The target is a DUF1433 domain-containing protein from Paenibacillus, possibly a single domain of it: MRYPTQTPVGNRNIRLLKYFSLLLLTLCTVTIATGCGGLSDKEAKTFYKKAIPIGQKYFQEHYDAEIIFTDYDINMPNSSTMFLYGYVKNDQTINISLSLDIPSMEIRSAKGPEDFIKKRIQ

The starting binder is an antibody Fv with a heavy and a light chain: VH: DVQLQESGPSLVKPSQTLSLTCSVTGDSIFVENGSWIRKFPGNRLEYMGYVADEGLTFYNPSLKSRISITRDTSKNQYYLDLNSVTTEDTATYYCANYKGNYWGQGTLVTVSA VL: DIVLTQSPATLSVTPGNSVSLSCRASQSVYEELHWYQQKSHESPRLLIKFINNLLSGIPSRFSGSGSGTDFTLSINSVETEDFGMYFCQQKFSLHRTFGGGTKLEIK

Folding the sequences together gives this model.
């Protein structure tokens, strides 16, 4: 028999989080269901802005590298994969890209020069 | 619904600066990541460089000492300045967004005495 | 620099026949290989991105294939509006480079 561990104070926060999660799921579902071969440019830019800090953290964590992202693209026909393009801060000769699934923001792969990619930590 | 258009001189004398403007109409999102490409006589395309978010730039190394690409987001414009031109800089100049799916019509610039 | 070598330089074809245009990269560009068409007196038009992803409005007779360093643009049953220049471009590096182009002309 489980004790009721959710207190009255936590109920209001849980409902707000639940409504926010439902709203987010509804927005994602409507976008995917109405997808006419991809995202609008504005929607894609919004995902890009969210992906930047995720990508920066990924390269710092796995490559000990600070990345400056410069642009993005989306591989139609599925529009579920976003590519971020960038370079290592202070060295524009080391170009990288990062692919992510959208809307989940799950990282798929990192690409770059072989001598950079080989230095992956973790 | 998005259009890019180059403007500037069609004739520039050697040793002068070639200055071009790219005007963007429709969606201002494309002003942030603008690029310049040129096509030489003989159909060779050269990527000249771009300006990205917050004014970050990349320049083709062969042009790096002579090129400047800037933007004014309040005017929805990119700019190209190419210093110290020679007759070898005669080309059709294009602006395009970084993704390459929107291009201006191109402007022929002749460098001649 | 990543050099893209296109062949042939010129390809003469009778409308209705099919053609393939080659692009080879001096090093792997992964899937960052894109194709442009440029007709006389027009701006370049992006046809295919990421090797094989046709842009909206591009006829299905166009297709792309390849991987790593070797890539092909194919046109099934060439139409008169298809004549012009075709360029490959790599976006793997910040120094984007184009191939030298293939001129597709009427036989």
């Amino acid at each position: 028999m489980r004790y009721p561990t959710q207190t009255p104070v936590g109920n209001r926060n849980i409902r707000l989080l639940k409504y926010f999660s439902l709203l987010l799921l509804t927005l994602c579902t409507v976008t995917i269901a109405t997808g006419c071969g991809g995202l609008s440019d504005k929607e894609a830019k919004t995902f890009y802005k969210k992906a930047i800090p995720i990508g920066q953290k990924y390269f710092q964590e796995h490559y000990d590298a600070e990345i400056i992202f410069t642009d993005y693209d989306i591989n139609m026909p599925n529009s579920s994969t976003m590519f971020l393009y960038g370079y290592v801060k202070n060295d524009q000769t080391i170009n990288i890209s990062l692919s992510l699934d959208i809307p989940s923001m799950e990282i798929r792969s990192a690409k770059g020069p072989e001598d950079f990619i080989k230095k992956r930590i973790q | 619904d998005v259009q890019l258009q180059e403007s500037g001189p069609s004739l520039v004398k050697p040793s002068q600066t070639l200055s071009l403007t790219c005007s963007v109409t429709g969606d201002s999102i494309f002003v942030e990541n603008g690029s310049w490409i040129r096509k030489f006589p003989g159909n060779r395309l050269e990527y000249m460089g771009y300006v990205a978010d917050e004014g970050l730039t990349f320049y083709n190394p062969s042009l790096k000492s002579r090129i400047s690409i800037t933007r004014d987001t309040s005017k929805n414009q990119y700019y190209l300045d190419l210093n110290s031109v020679t007759t070898e800089d005669t080309a059709t100049y294009y602006c395009a967004n970084y993704k390459g799916n929107y291009w201006g019509q191109g402007t022929l610039v002749t460098v001649s005495a | 620099d990543i050099v893209l070598t296109q062949s042939p330089a010129t390809l003469s074809v009778t409308p209705g026949n099919s053609v393939s245009l080659s692009c080879r990269a001096s090093q792997s560009v992964y899937e960052e290989l894109h194709w442009y068409q440029q007709k006389s007196h027009e701006s370049p038009r992006l046809l295919i991105k990421f090797i094989n992803n046709l842009l909206s409005g591009i006829p299905s007779r166009f297709s792309g294939s390849g991987s790593g360093t070797d890539f092909t643009l194919s046109i099934n049953s060439v139409e008169t509006e298809d004549f012009g220049m075709y360029f490959c471009q790599q976006k793997f590096s910040l120094h984007r480079t184009f191939g030298g182009g293939t001129k597709l002309e009427i036989k």

The site on the target spans a helical stretch from D41 to Y48, strand residues I68 to I74, the N75 to N78 loop, and nearby F83, Y85, G86, Y87, Q92, N95, K111 and G112. Numbering is sequential along each chain rather than by an antibody scheme. All structures and effects on binding here come from computation, not experiment. Each step makes one substitution in the reference, meaning the best design so far.

## Step 1: light Y30N

Light Y30, in CDR-L1, lies against target K111 and hydrogen-bonds to the G112 backbone. With asparagine, predicted binding is weaker. N30 still touches K111 but loses the hydrogen bond, and heavy-chain bonds to target D71 and Q92 also disappear. The small amide is probably a poor replacement for tyrosine's reach and surface.

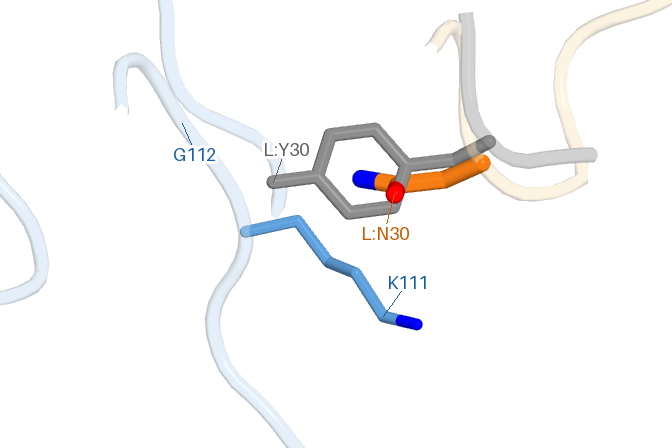
Light Y30N beside target K111 and G112, with the old side chain gray, the new one orange and target residues blue. The close-ups each come from a single predicted structure, whose polar contacts are dashed; some don't hold up in repeat predictions, and the text doesn't count them.

## Step 2: light L94Y

In CDR-L3, light L94 packs against target Y87, Q92 and N95, and its backbone bonds to N95. Tyrosine weakens predicted binding. Of those contacts only Q92 remains, suggesting that the ring is too bulky to sit where leucine does.

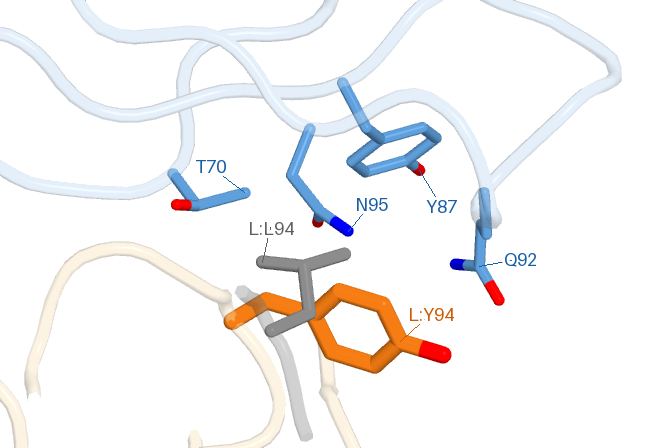
Light L94Y with target T70, Y87, Q92 and N95.

## Step 3: light N53Q

Light N53, in CDR-L2, hydrogen-bonds to target N75 and the backbone of M76, and also rests on M76. Predicted binding comes out weaker with glutamine. Q53 keeps the N75 bond but leaves M76, so the extra methylene may carry the amide out of register with the loop backbone.

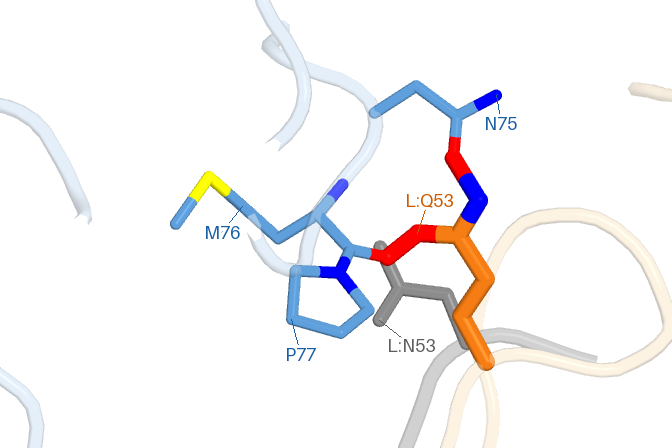
Light N53Q with target N75, M76 and P77.

## Step 4: heavy I29T

Heavy I29, in CDR-H1, leans on K45 of the target helix. Threonine makes predicted binding much weaker. T29 has no stable target contact, and the light chain loses its hydrogen bond to target Y85 and a salt bridge to D73. Isoleucine's hydrophobic contact may help hold the whole Fv in position.

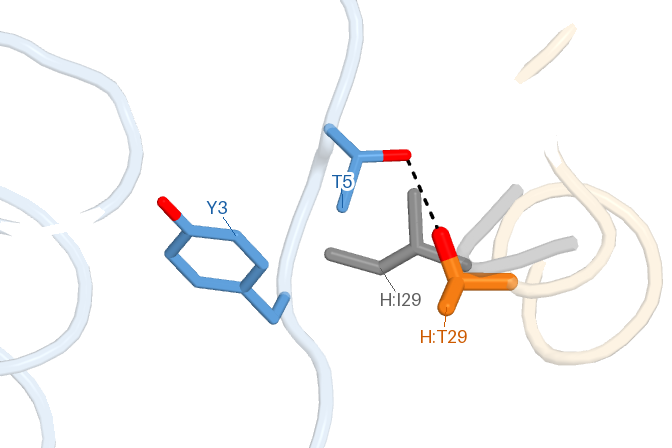
Heavy I29T with target Y3 and T5, the old binder overlaid on the new pose.

## Step 5: light K91N

Light K91, in CDR-L3, forms a salt bridge with target D73. The asparagine variant has weaker predicted binding. Short and neutral, N91 only grazes target Y85, and contacts with I74 and Q92 lapse elsewhere. Losing the charge pair is the likely cause.

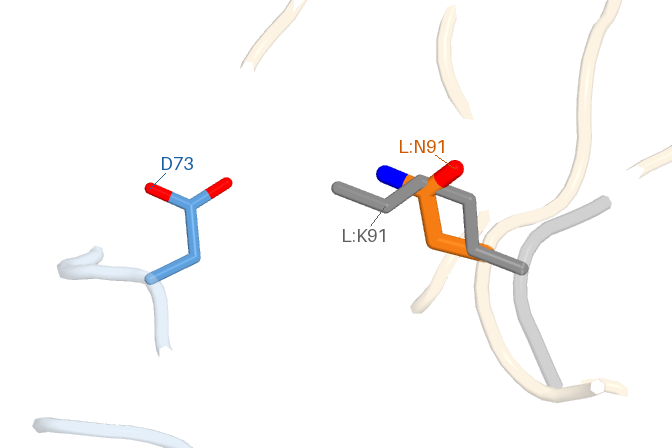
Light K91N with target D73.

## Step 6: heavy F30D

Heavy F30, in CDR-H1, packs against target D41. Predicted binding is stronger with aspartate, and this design becomes the reference. D30 stays against D41, bringing like charges together, so the contacts do not explain the gain.

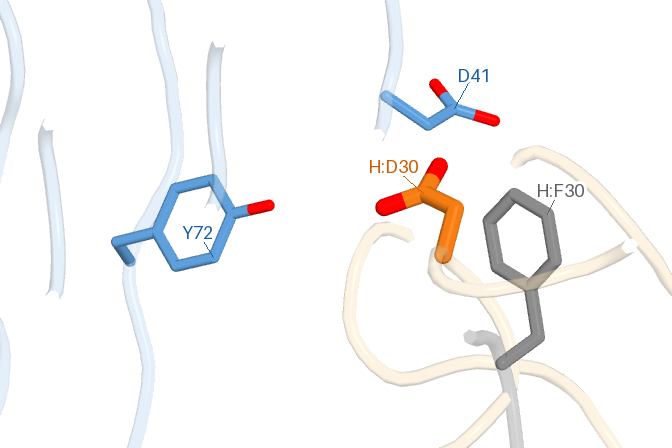
Heavy F30D with target D41 and Y72, the old binder overlaid on the new pose.

## Step 7: light N53E

In this reference, light N53 bonds to target N75 and the M76 backbone while touching N78. Glutamate gives weaker predicted binding. E53 lies against N75 and P77 with neither hydrogen bond, which again hints that engaging the loop backbone matters.

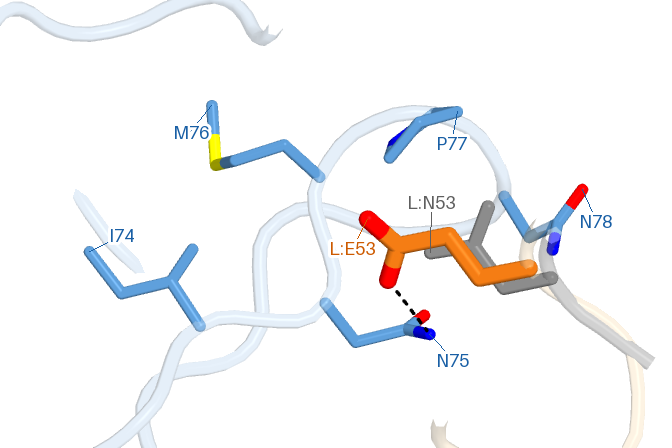
Light N53E with target residues I74 to N78.

## Step 8: light K91R

Light K91, still paired with target D73, now becomes arginine. Predicted binding is stronger, and R91 joins heavy D30 in the reference. The salt bridge persists, and the broad guanidinium group may engage the carboxylate better. Other contacts shift too: heavy Y50 replaces heavy N33 at target D71, heavy F58 reaches Q92, and heavy E32 loses its bridge to K45. The gain may therefore extend beyond the charge pair.

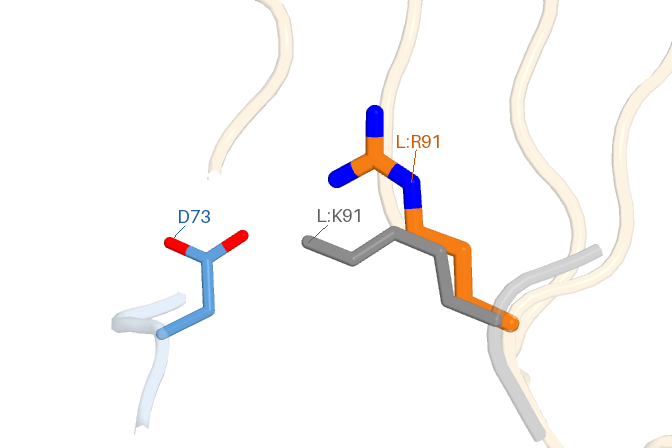
Light K91R with target D73.

## Step 9: light Y30F

Light Y30 now contacts only target K111. Removing its hydroxyl leaves predicted binding weaker. F30 still packs on K111, while target D71 passes back from heavy Y50 to heavy N33. Tyrosine outperforms both replacements, but the local contacts do not explain this loss, since the reference already lacks the G112 bond.

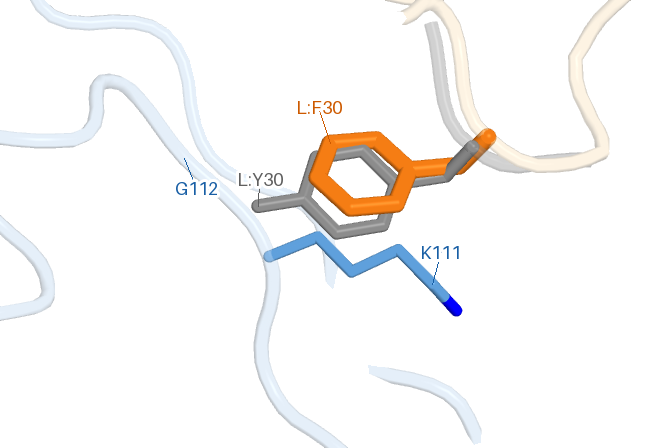
Light Y30F with target K111 and G112.

## Step 10: heavy N33F

Heavy N33, in CDR-H1, only brushes target K45 and D71 in this reference. With phenylalanine, predicted binding is much weaker. The ring reaches target Y48 and Y72, but heavy Y50 leaves D71 and heavy F58 leaves Q92. A large nonpolar group may crowd this spot beside the acidic D71, outweighing the new aromatic packing.

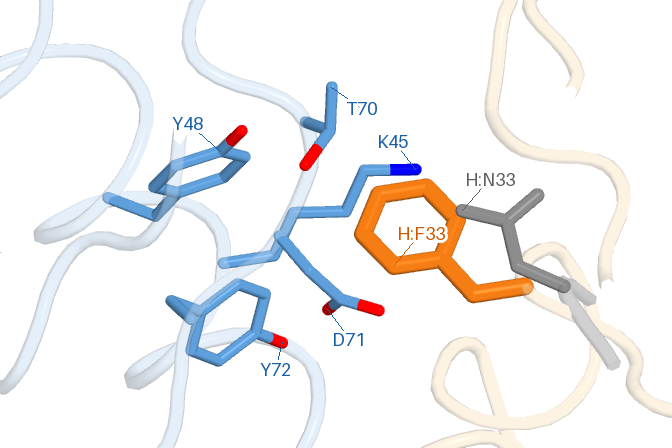
Heavy N33F with target K45, Y48, T70, D71 and Y72.

## Step 11: heavy F58Y

Heavy F58, in CDR-H2, rests on target Q92. Adding a hydroxyl weakens predicted binding. Y58 keeps that contact without gaining a hydrogen bond, so the polar group may bring a cost with no return. Meanwhile, heavy Y50 moves its bond from target D71 to T70, and heavy N33 bonds to D71.

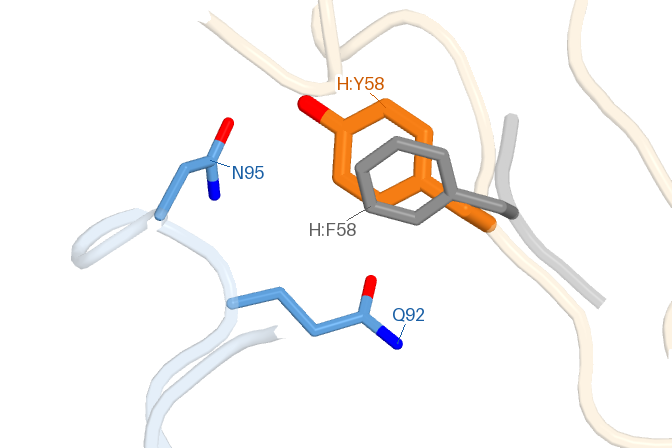
Heavy F58Y with target Q92 and N95.

## Step 12: heavy F58I

The same heavy F58, on target Q92, is replaced by isoleucine. Here predicted binding is stronger, and I58 is carried forward. It packs against target T70 and Y87, and heavy L56 also gains contact with Y87. Heavy N33 and Y50 rearrange just as in step 11, so the likelier source of the gain is a compact aliphatic side chain fitting where the rings do not.

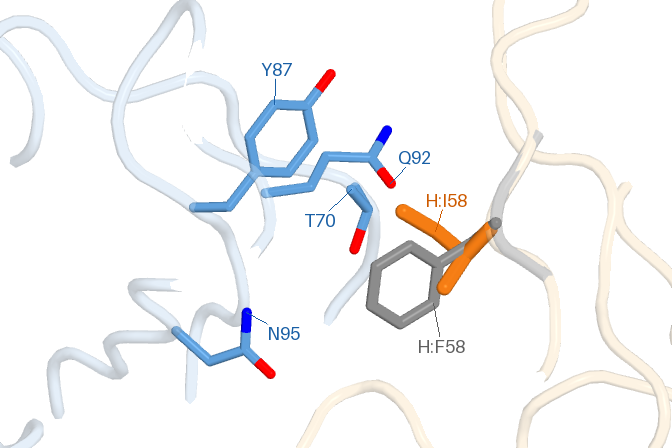
Heavy F58I with target T70, Y87, Q92 and N95.

## Step 13: light N53E

Glutamate is tried again at light N53, which bonds to target N75 and the M76 backbone and packs on N75 and N78. Predicted binding is essentially unchanged, and the reference stays. This time E53 keeps the M76 backbone bond while touching N75 and P77. Both weaker variants at this position lose that bond, which suggests it matters, although a new salt bridge from heavy D53 to target K49 may also compensate.

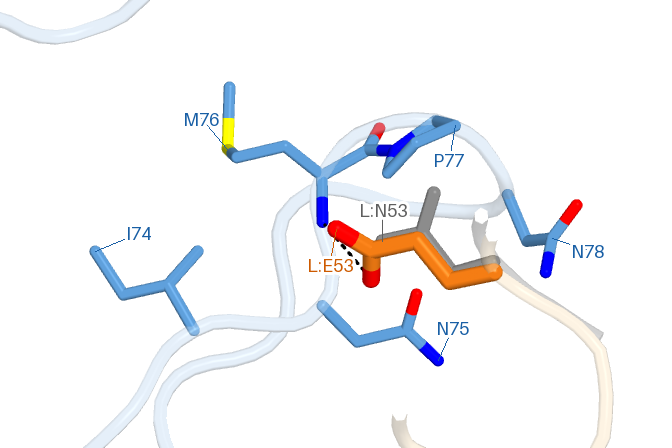
Light N53E in the later reference, with target residues I74 to N78.

## Step 14: light E32I

Light E32, in CDR-L1, both hydrogen-bonds to and packs against target Y85. Predicted binding is far weaker with isoleucine. I32 retains the packing but cannot accept a bond from the tyrosine hydroxyl, and CDR-H1 loses contacts with target D41, K45 and D71. Y85 appears to need a polar partner, whose loss new contacts elsewhere do not offset.

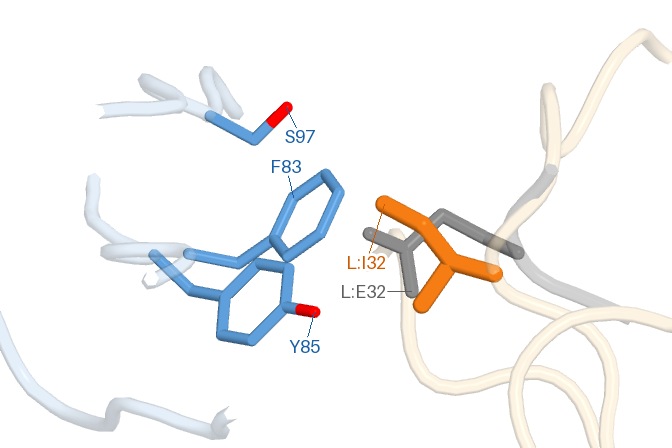
Light E32I with target F83, Y85 and S97.

## Step 15: heavy I29Y

Heavy I29 now sits against target D41 and K45. Tyrosine leaves predicted binding much weaker. Y29 keeps both contacts and adds K42, but heavy L56 loses target Y87 and heavy I58 loses T70. The ring may displace the heavy chain from that patch. Together with threonine's result, this points to a mid-sized hydrophobic residue here.

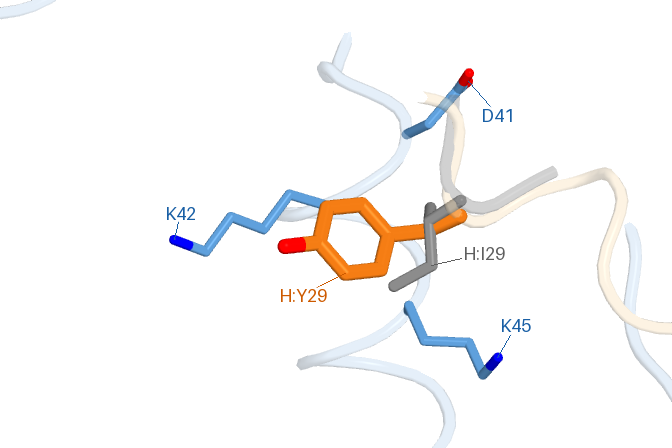
Heavy I29Y with target D41, K42 and K45.

## The resulting design

The best design overall is the reference from step 12, carrying heavy F30D/F58I and light K91R: VH: DVQLQESGPSLVKPSQTLSLTCSVTGDSIDVENGSWIRKFPGNRLEYMGYVADEGLTIYNPSLKSRISITRDTSKNQYYLDLNSVTTEDTATYYCANYKGNYWGQGTLVTVSA VL: DIVLTQSPATLSVTPGNSVSLSCRASQSVYEELHWYQQKSHESPRLLIKFINNLLSGIPSRFSGSGSGTDFTLSINSVETEDFGMYFCQQRFSLHRTFGGGTKLEIK

Its predicted binding is much stronger than that of the starting Fv, and its interface is modelled with confidence.

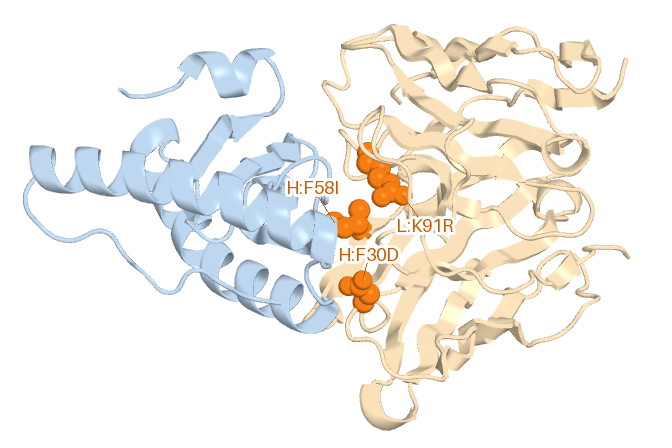
The final complex, with the target pale blue, the binder pale orange and side chains that differ from the start as orange spheres.

## What this target wants

The predictions favor a long cationic side chain at light 91, preferably arginine, facing target D73, which light K49 also bridges. They favor glutamate at light 32 as a hydrogen-bond partner for target Y85, and asparagine at light 53 to engage N75 and the M76 backbone. Near target K111, tyrosine is preferred at light 30, next to the salt bridge from light E31.

For packing, the predictions favor mid-sized aliphatic residues: heavy I29 on the target helix at D41 and K45, heavy I58 on T70 and Y87, and light L94 on Y87 and N95. Heavy 33 does better as a small polar residue near target D71. Aspartate is preferred to phenylalanine at heavy 30, though for no evident reason.

The changes to avoid are aromatic rings at heavy 29, 33 and 58 or light 94, a smaller polar residue at heavy 29, and removal of the polar partners of target D73 and Y85. Touching more of the target is not enough: the rings at heavy 29 and 33 both add contacts, yet sharply weaken predicted binding.